The binder, a nanobody, covered a mixed surface on a HIT domain-containing protein: loops bearing acidic side chains, strands with exposed hydrophobic residues, and the largely nonpolar face of a helix.

Target sequence: MPETPQQLYERVADALQMPPLEEWDSWPFEGDIRPKRLHPPEPEPRIQGQDGVDCGACSKPDSEYLWANERWRLMAPEPSGLPVIVLLEPRAHHAGPADLPDDLAREQGVMLGLVERAVLSVGEIARVHIGRWGEGAEHLHWWFIARPAEFGQLRSSFAEIWDSVLPPTPTDVWQDNLARVVRHLEAHAPA

Starting nanobody: EVQLLESGGGEVQPGGSLRLSCAASGFTFDTAFMSWYRQAPGKQREWVSTINIIGSTKYAESVKGRFTISRDNAKNTLYLQMSSLRAEDTAVYYCAKGPSLKGPGHWSGPSWGQGTLVTVKP

Structure prediction before any mutation:
């Protein structure tokens, strides 16, 4: 039987331990650190746009996106340490990949590949990390996070932390990178 | 704190021109979507124009060819050049900073100015 949140908490709260950070060559920090105290379970808060109510993405016009077609839209966060980060959303409100109708679910696979190629087309990028978390807003959004070429130190799940450690990409470079992503989508995406 | 201050509104005859300005502060202007909206009395606020973070511009059909959005990133100022004004363009015009995302879970909603009144005499 699955543990309840309280059962999990009681089992682990006094048993937190440090992983062998000295063996993780991509870990961005050094010095002495320890885990924060684990807090007891809390009721799940409502998130933005839950159940389609007051969904920010649904109310945004296409003019506030970098790129859009009939079923998909692309946006970017503010500049940060990594050279390119973009997000892909379905136009229609869906909570996650499990909730997509079959045709849209199949097209999602095509779109994930296409956006990855668009990010790679910027140049000097070795990998695109693709993720969906769903913790801040319900409207499905896929993150595409570029790991720059020749920086193996920035790889793995630590890339997202490195994004905050590196100083922000200069505005002109960041704008040029995004323009290249959009140009690729305009040339290759289905109507 | 985000601040948006519109100016340049006033009364104008049909066919006339006005240039609206929006002085922006409290955020990185260059990397924000910037928009103009308008609201006529008794009507819902409607989108007029947007200039995006890579410089592309878009316009509502009702203003295409007559209005031009631009930005001066050195002065942190957004502009709307309005030409061939019509009675139906009468509204309070609002400058808006588009919503932004600083990273996972750090969403910031749109910000609005106080508005500037444009009156096109019938």
């Amino acid at each position: 039987m699955p543990e309840t949140p309280q059962q999990l908490y009681e089992r682990v709260a006094d048993a937190l331990q440090m992983p062998p950070l000295e063996e993780w060559d991509s870990w961005p920090f050094e010095g002495d650190i320890r885990p924060k105290r684990l807090h007891p379970p809390e009721p799940e808060p409502r998130i933005q746009g839950q159940d389609g109510v007051d969904c920010g993405a649904c109310s945004k016009p296409d003019s506030e996106y970098l790129w859009a077609n009939e079923r998909w839209r692309l946006m970017a966060p503010e500049p940060s340490g990594l050279p390119v980060i973009v997000l892909l959303e379905p136009r229609a409100h869906h909570a996650g990949p499990a909730d997509l109708p079959d045709d849209l679910a199949r097209e999602q696979g095509v779109m994930l590949g296409l956006v990855e190629r668009a990010v790679l087309s910027v140049g000097e990028i070795a990998r695109v990390h693709i993720g969906r978390w769903g913790e801040g807003a319900e409207h499905l959004h896929w993150w595409f996070i570029a790991r720059p070429a020749e920086f193996g130190q920035l790889r793995s799940s630590f890339a997202e932390i490195w994004d905050s450690v590196l100083p922000p990409t200069p505005t002109d470079v960041w704008q040029d990178n995004l323009a290249r992503v959009v140009r690729h989508l305009e040339a290759h995406a289905p109507a | 704190e985000v601040q948006l201050l519109e100016s340049g509104g006033g009364e104008v005859q049909p066919g006339g021109s006005l240039r609206l300005s929006c002085a922006a502060s409290g955020f990185t202007f260059d990397t924000a979507f910037m928009s103009w909206y308008r609201q006529a009395p008794g009507k819902q606020r409607e989108w007029v124009s947007t200039i995006n973070i890579i410089g592309s511009t878009k316009y509502a059909e009702s203003v295409k060819g007559r209005f031009t959005i631009s930005r001066d990133n050195a002065k942190n100022t957004l502009y709307l050049q309005m030409s061939s004004l019509r009675a139906e363009d009468t509204a309070v015009y609002y400058c808006a900073k588009g919503p932004s995302l600083k990273g996972p879970g750090h969403w910031s909603g749109p910000s609005w100015g106080q508005g500037t009144l444009v009156t096109v005499k019938p």

Every structure and binding outcome here was predicted by computer, not measured. Each candidate made one substitution in the incumbent, the best binder so far, and only improvements were carried forward.

## Candidate 1: p.Asp30Asn

The binder's Asp30, in CDR1, made a backbone hydrogen bond to target Gln175. Asparagine was predicted to leave the nanobody less able to bind. No reliable pose emerged. A backbone bond should not require aspartate, so the lost charge may have mattered.

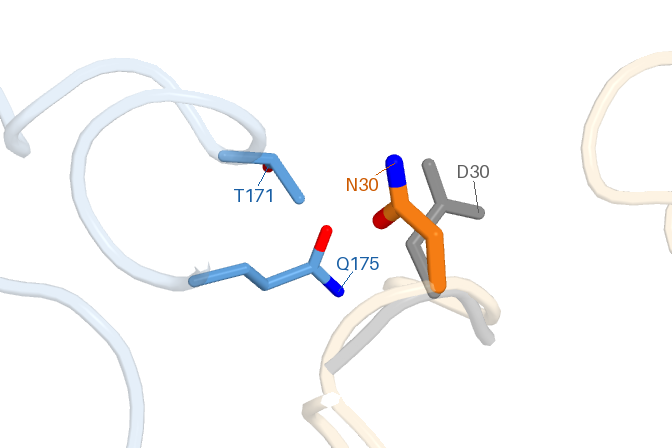
Substitution p.Asp30Asn, with the old side chain gray, the new one orange, and target Thr171 and Gln175 blue. Only one of the repeated predictions is pictured each time, with dashes for its possible hydrogen bonds; a bond that most other predictions lack is treated as absent in the text.

## Candidate 2: p.Lys102Pro

In CDR3, Lys102 lay against target Glu78 and formed a salt bridge with it. Swapping in proline gave a much weaker predicted binder, with no dependable placement. Proline removes the positive charge and restricts the backbone, and either could have hurt.

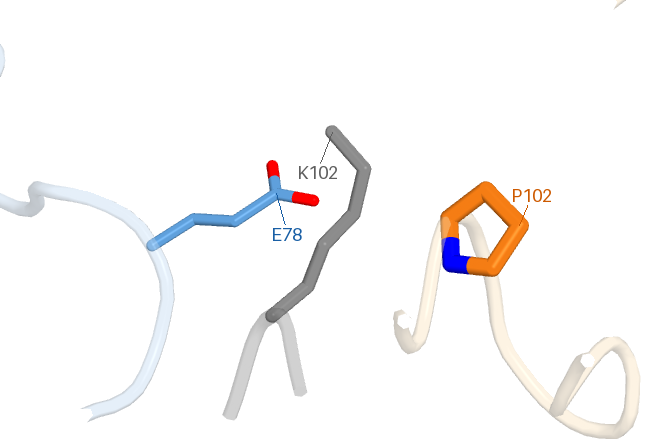
The p.Lys102Pro variant laid onto the incumbent's pose, beside target Glu78.

## Candidate 3: p.Ile53Glu

Ile53 of CDR2 touched the target's Leu66, Trp174 and Leu178 and made a backbone hydrogen bond to its Gln175. With glutamate, the modelled grip loosened. The pose was uncertain, but placing a charge among hydrophobic residues was probably costly.

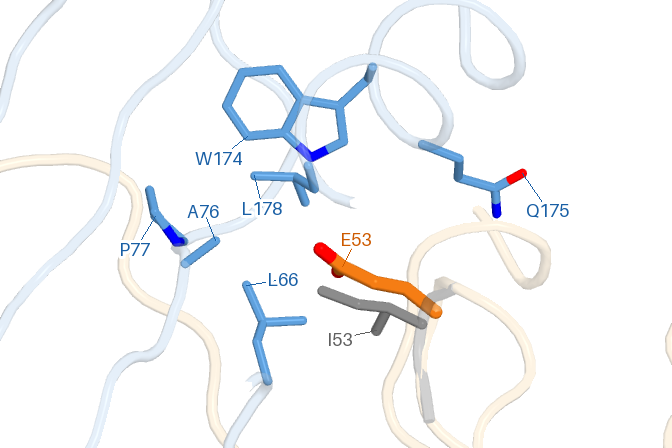
Substitution p.Ile53Glu among target Leu66, Trp174, Gln175 and Leu178.

## Candidate 4: p.Ile54Arg

The binder's neighboring Ile54 rested on target Leu66, Gln175, Leu178, Ala179 and Val182. Against the incumbent, the arginine variant lost on predicted affinity. It could not be placed with confidence; a long, charged side chain likely suited this greasy helix face poorly.

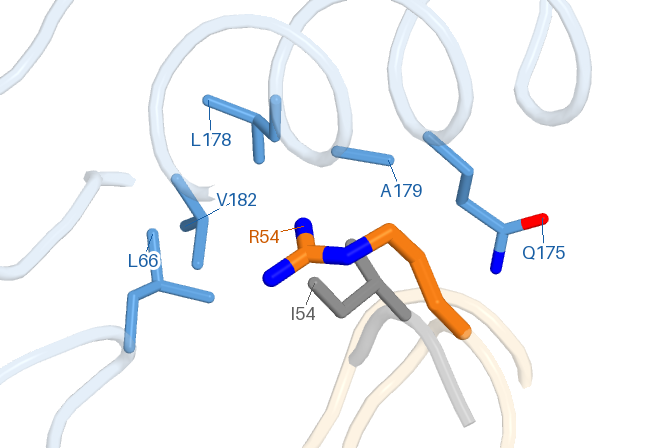
The p.Ile54Arg variant overlaid on the incumbent's pose, with target Leu178, Ala179 and Val182.

## Candidate 5: p.Asp30Leu

Leucine replaced the binder's Asp30, the backbone partner of target Gln175. This variant was expected to bind less well. No trustworthy pose was available to explain why, though both neutral replacements pointed to a preference for the charge.

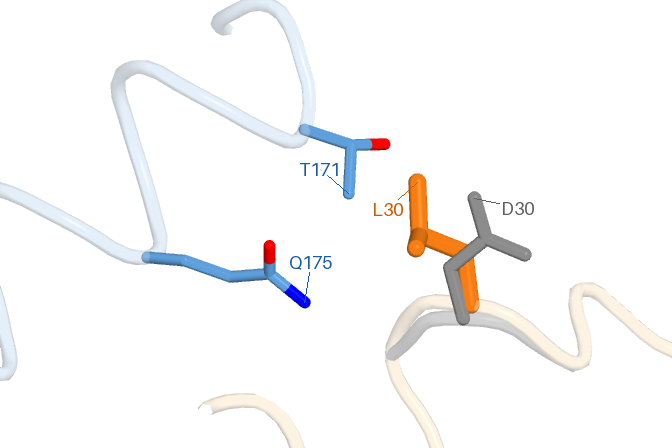
The p.Asp30Leu variant laid onto the incumbent's pose, near target Thr171 and Gln175.

## Candidate 6: p.Trp107Gln

Trp107 in CDR3 leaned on target Met75. Swapping in glutamine made for a weaker computed binder. Its position remained unresolved, but a smaller, polar side chain would plausibly cover methionine less well than a broad aromatic ring.

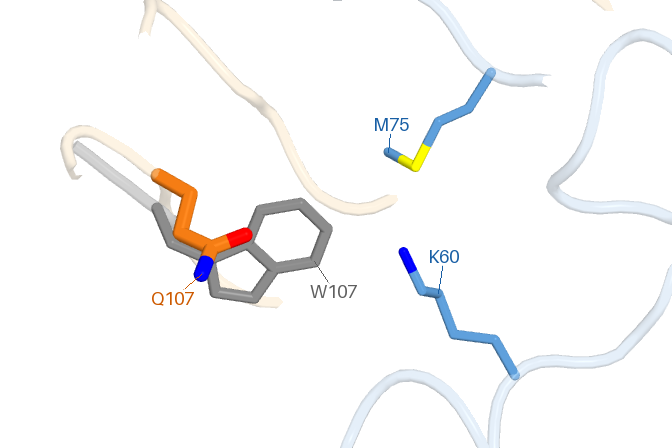
Substitution p.Trp107Gln with target Lys60 and Met75.

## Candidate 7: p.Pro104Phe

Pro104, also in CDR3, touched target Trp143. With phenylalanine, the predicted grip tightened, and this candidate became the incumbent. The ring kept that contact and reached the target's Ile145, Glu160 and Asp163. The broader packing apparently outweighed the loss of a hydrogen bond between binder Thr50 and target Ser63.

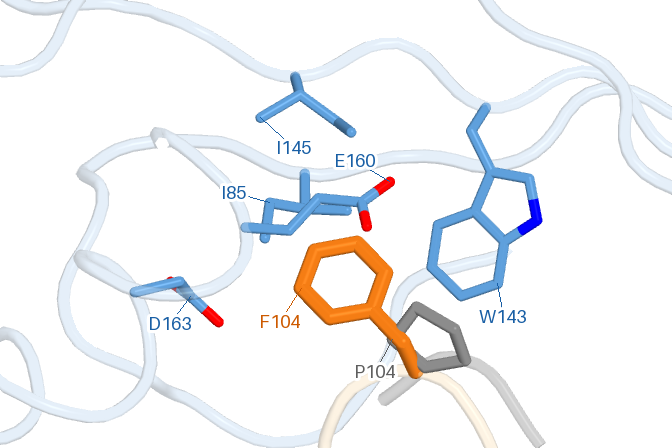
Substitution p.Pro104Phe among target Ile85, Trp143, Ile145, Glu160 and Asp163.

## Candidate 8: p.Ser100Asp

Ser100 of CDR3 sat against target Glu78 and hydrogen-bonded to it. The aspartate variant lost heavily on computed affinity. No convincing pose was found, but replacing a hydroxyl with a carboxylate beside glutamate probably turned attraction into repulsion.

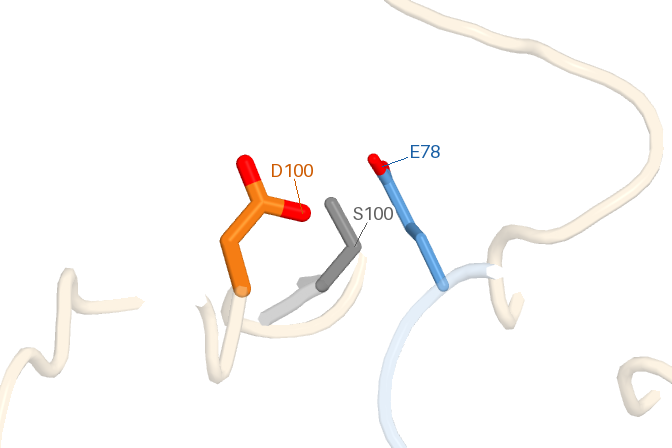
Substitution p.Ser100Asp beside target Glu78.

## Candidate 9: p.Pro99Ala

Near the start of CDR3, Pro99 rested against target Glu64. Alanine was predicted to leave the nanobody better able to bind, and it joined Phe104 in the incumbent. Ala99 made a backbone hydrogen bond to Glu64, and the bond from binder Thr50 to target Ser63 returned. Unlike proline, alanine has a backbone NH to donate, which may explain the gain.

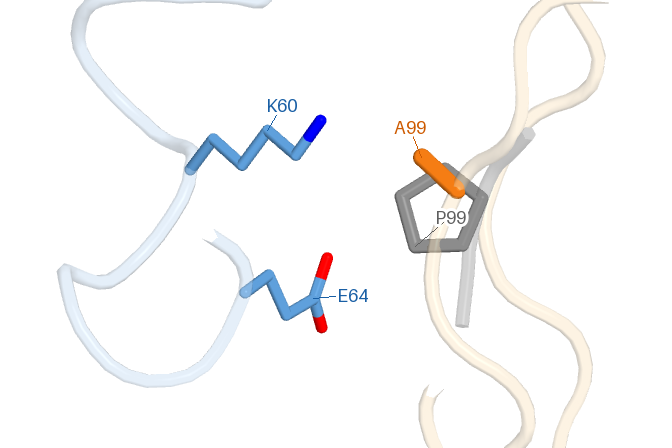
Substitution p.Pro99Ala with target Lys60 and Glu64.

## Candidate 10: p.Thr31Tyr

Thr31 in CDR1 nestled among target Pro79, Thr171 and Trp174. Swapping in tyrosine weakened predicted binding. The ring touched the target's Glu78 and Pro79 but neither Thr171 nor Trp174, and binder Ile53 also lost Trp174. Tyrosine was probably too bulky for this niche.

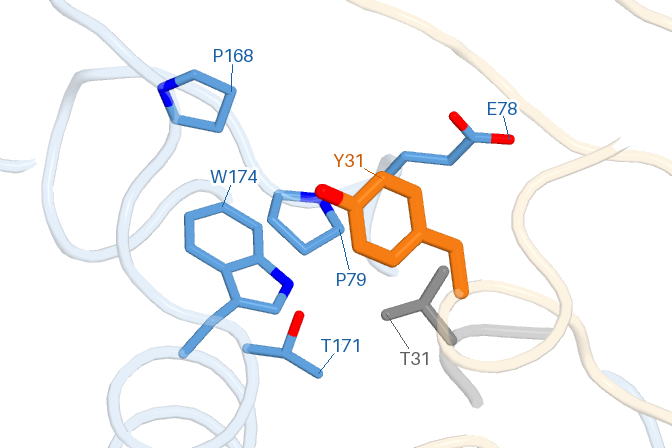
Substitution p.Thr31Tyr near target Glu78, Pro79, Thr171 and Trp174.

## Candidate 11: p.Ile53Pro

In the incumbent, Ile53 contacted target Leu66 and Trp174, with a backbone hydrogen bond to Gln175. The modelled grip tightened with proline, which was carried forward alongside Ala99 and Phe104. Pro53 kept Trp174 and the hydrogen bond but gave up Leu66. Contacts alone did not explain the gain; perhaps proline held CDR2 in a favorable shape.

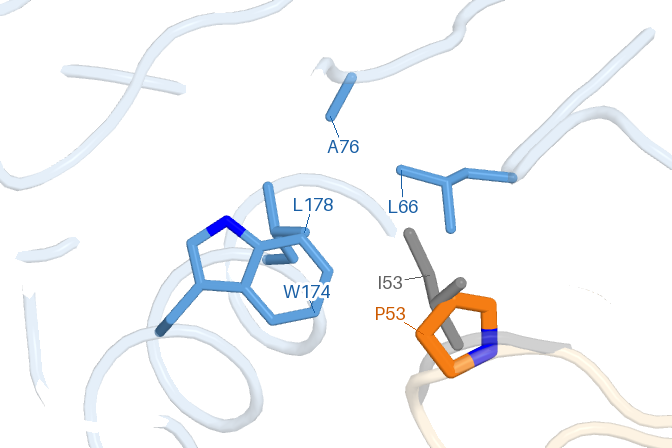
Substitution p.Ile53Pro with target Leu66, Trp174 and Leu178.

## Candidate 12: p.Pro53Leu

Leucine replaced the binder's new Pro53, which touched target Trp174 and bonded to Gln175. Against the incumbent, it lost by a wide margin on predicted affinity. Leu53 kept the backbone bond but traded Trp174 for target Leu66 and Leu178. Hydrophobicity alone seemed insufficient here, with loop shape and contact with the tryptophan likely counting for more.

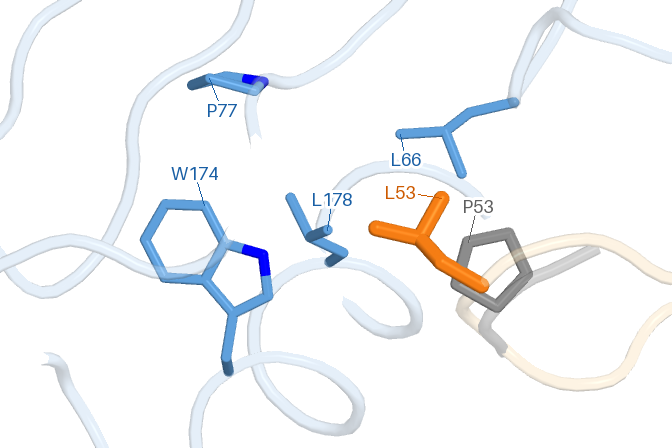
Substitution p.Pro53Leu among target Leu66, Pro77, Trp174 and Leu178.

## Candidate 13: p.Phe104Ile

By now, the binder's Phe104 spanned target Ile85, Trp143, Ile145, Glu160 and Asp163. Isoleucine was expected to leave the nanobody less able to bind. It reached only Trp143 and Glu160, suggesting that, like the original proline, it was too small to cover the patch.

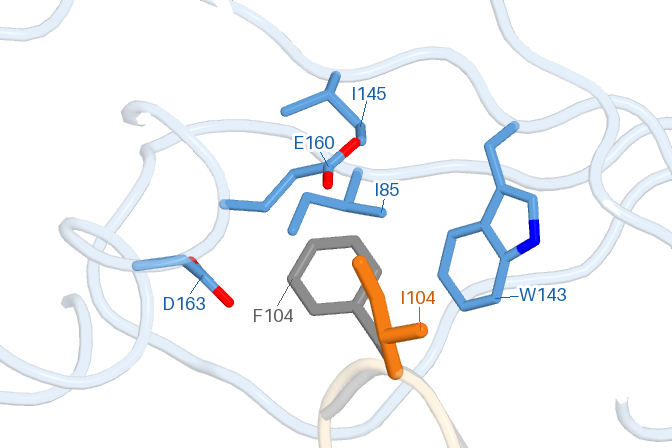
Substitution p.Phe104Ile with target Ile85, Trp143, Ile145, Glu160 and Asp163.

## Candidate 14: p.Leu101Ser

Leu101 of CDR3 sat among target Met75, Pro77, Leu87 and Trp143, bonding backbone to backbone with Glu78. Swapping in serine produced a weaker modelled binder. The hydrogen bond survived while the packing vanished, implying that the nonpolar side chain supplied something the backbone could not.

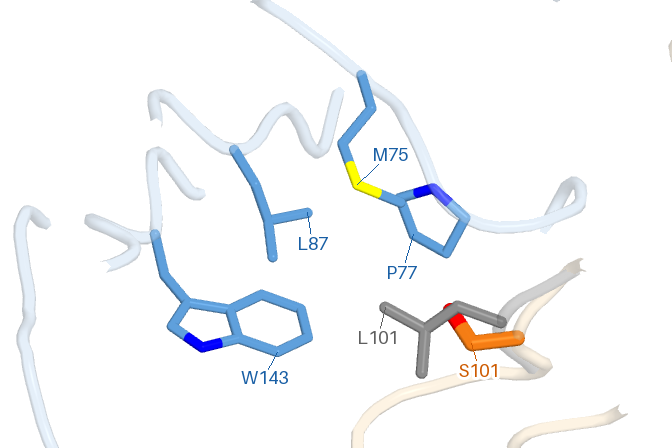
Substitution p.Leu101Ser among target Met75, Pro77, Leu87 and Trp143.

## Candidate 15: p.Phe33Leu

Phe33 in CDR1 lay along target Ser63, Glu64, Tyr65 and Leu66. With leucine, the computed grip loosened. Only the Glu64 contact remained, probably because a branched aliphatic side chain could not match the flat ring's reach.

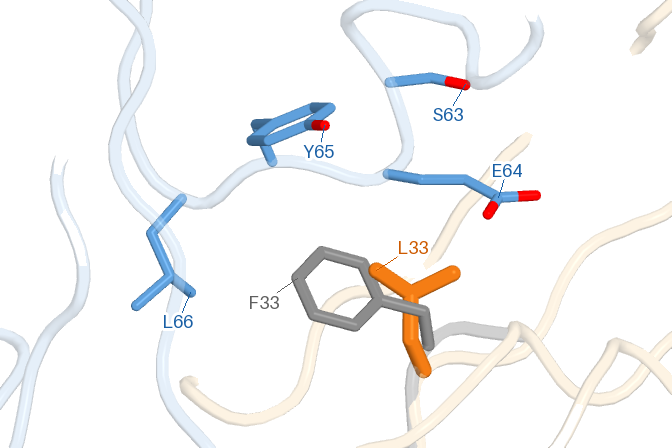
Substitution p.Phe33Leu along target Ser63, Glu64, Tyr65 and Leu66.

## Candidate 16: p.Phe33Thr

The same binder ring, covering target Ser63 through Leu66, was changed to threonine. This variant lost to the incumbent on predicted affinity. Thr33 merely grazed Ser63 and Glu64, reinforcing the inference that this stretch needed a broad side chain.

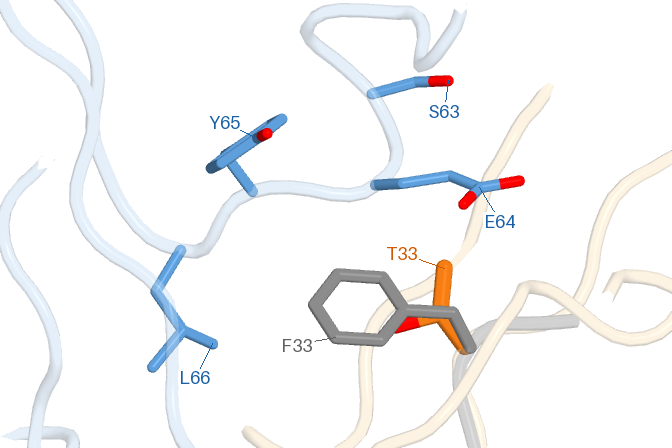
Substitution p.Phe33Thr beside target Ser63, Glu64, Tyr65 and Leu66.

## Candidate 17: p.Asn52Val

Asn52 of CDR2 only brushed target Leu66. Valine was predicted to leave the nanobody less able to bind. It skimmed target Ser63 and Leu66, while binder Asp30 gained contact with target Thr171 and binder Phe33 lost Ser63. These shifts offered no clear explanation, though asparagine may have supported the loop's shape.

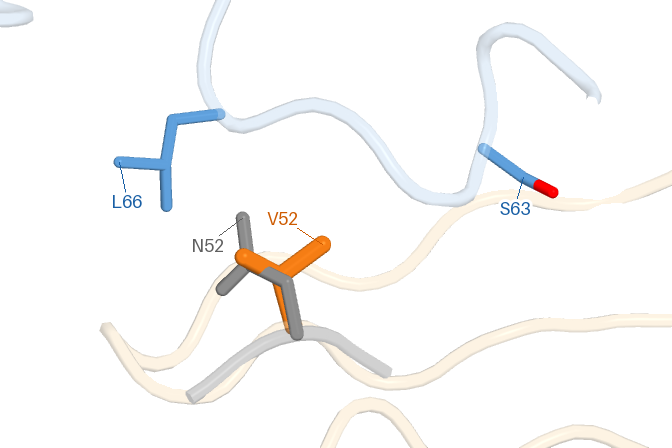
Substitution p.Asn52Val near target Ser63 and Leu66.

## Candidate 18: p.Thr31Ile

The incumbent's Thr31 touched target Pro79 and Trp174. Swapping in isoleucine gave about as good a predicted binder, so the incumbent stayed. Ile31 kept both contacts and added target Glu78 and Thr171, while binder Leu101 lost target Trp143. Isoleucine, branched like threonine, seemed to fit where tyrosine had not, and the gains and loss may have cancelled.

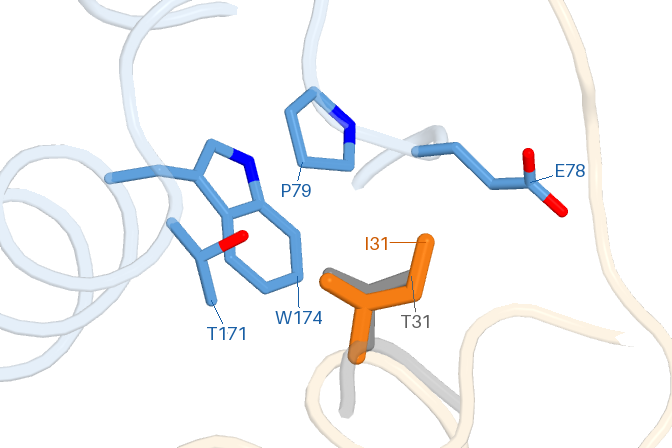
Substitution p.Thr31Ile with target Glu78, Pro79, Thr171 and Trp174.

## What the predictions favored

The best design was p.Ile53Pro+p.Pro99Ala+p.Pro104Phe. It was predicted to bind far better than the starting nanobody, with moderate confidence in its modelled interface.

Final sequence: EVQLLESGGGEVQPGGSLRLSCAASGFTFDTAFMSWYRQAPGKQREWVSTINPIGSTKYAESVKGRFTISRDNAKNTLYLQMSSLRAEDTAVYYCAKGASLKGFGHWSGPSWGQGTLVTVKP

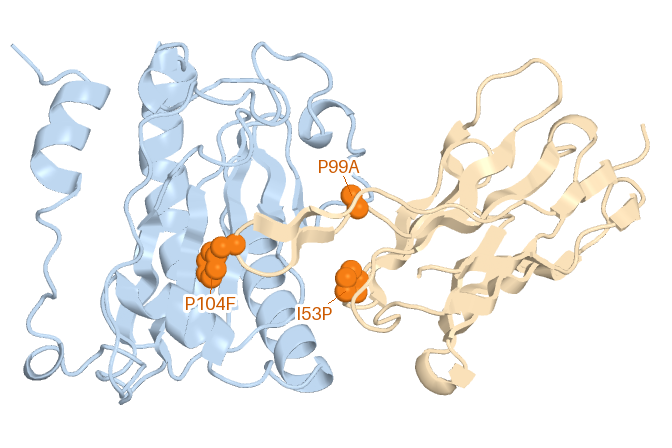
The whole final complex, with the target pale blue, the binder pale orange, and the side chains of p.Ile53Pro+p.Pro99Ala+p.Pro104Phe as orange spheres.

The predictions favored nonpolar side chains shaped to each patch of this target. The binder's Phe104 and Leu101 covered the area around target Trp143, its Phe33 lay along target Ser63 to Leu66, and its Ile54 met the helix around target Leu178. Target Trp174 was best served by proline at binder position 53 and a compact, branched residue at 31.

Polar contacts completed the interface: binder Ser100 bonded to target Glu78, binder Trp47 and Thr50 to target Ser63, and binder positions 30 and 53 made backbone bonds to target Gln175. The predictions also favored the binder's Asn52, Ala99, Lys102 and Trp107 over the alternatives tried, although none made a clear contact in the final model.

They argued against charges at binder positions 53 and 54, an acid facing target Glu78, neutral replacements for binder Asp30, a bulky ring at 31, leucine at 53, and smaller side chains at 33, 101 or 104. Proline had to be judged site by site: it was favored at binder position 53 and better avoided at 99, 102 and 104.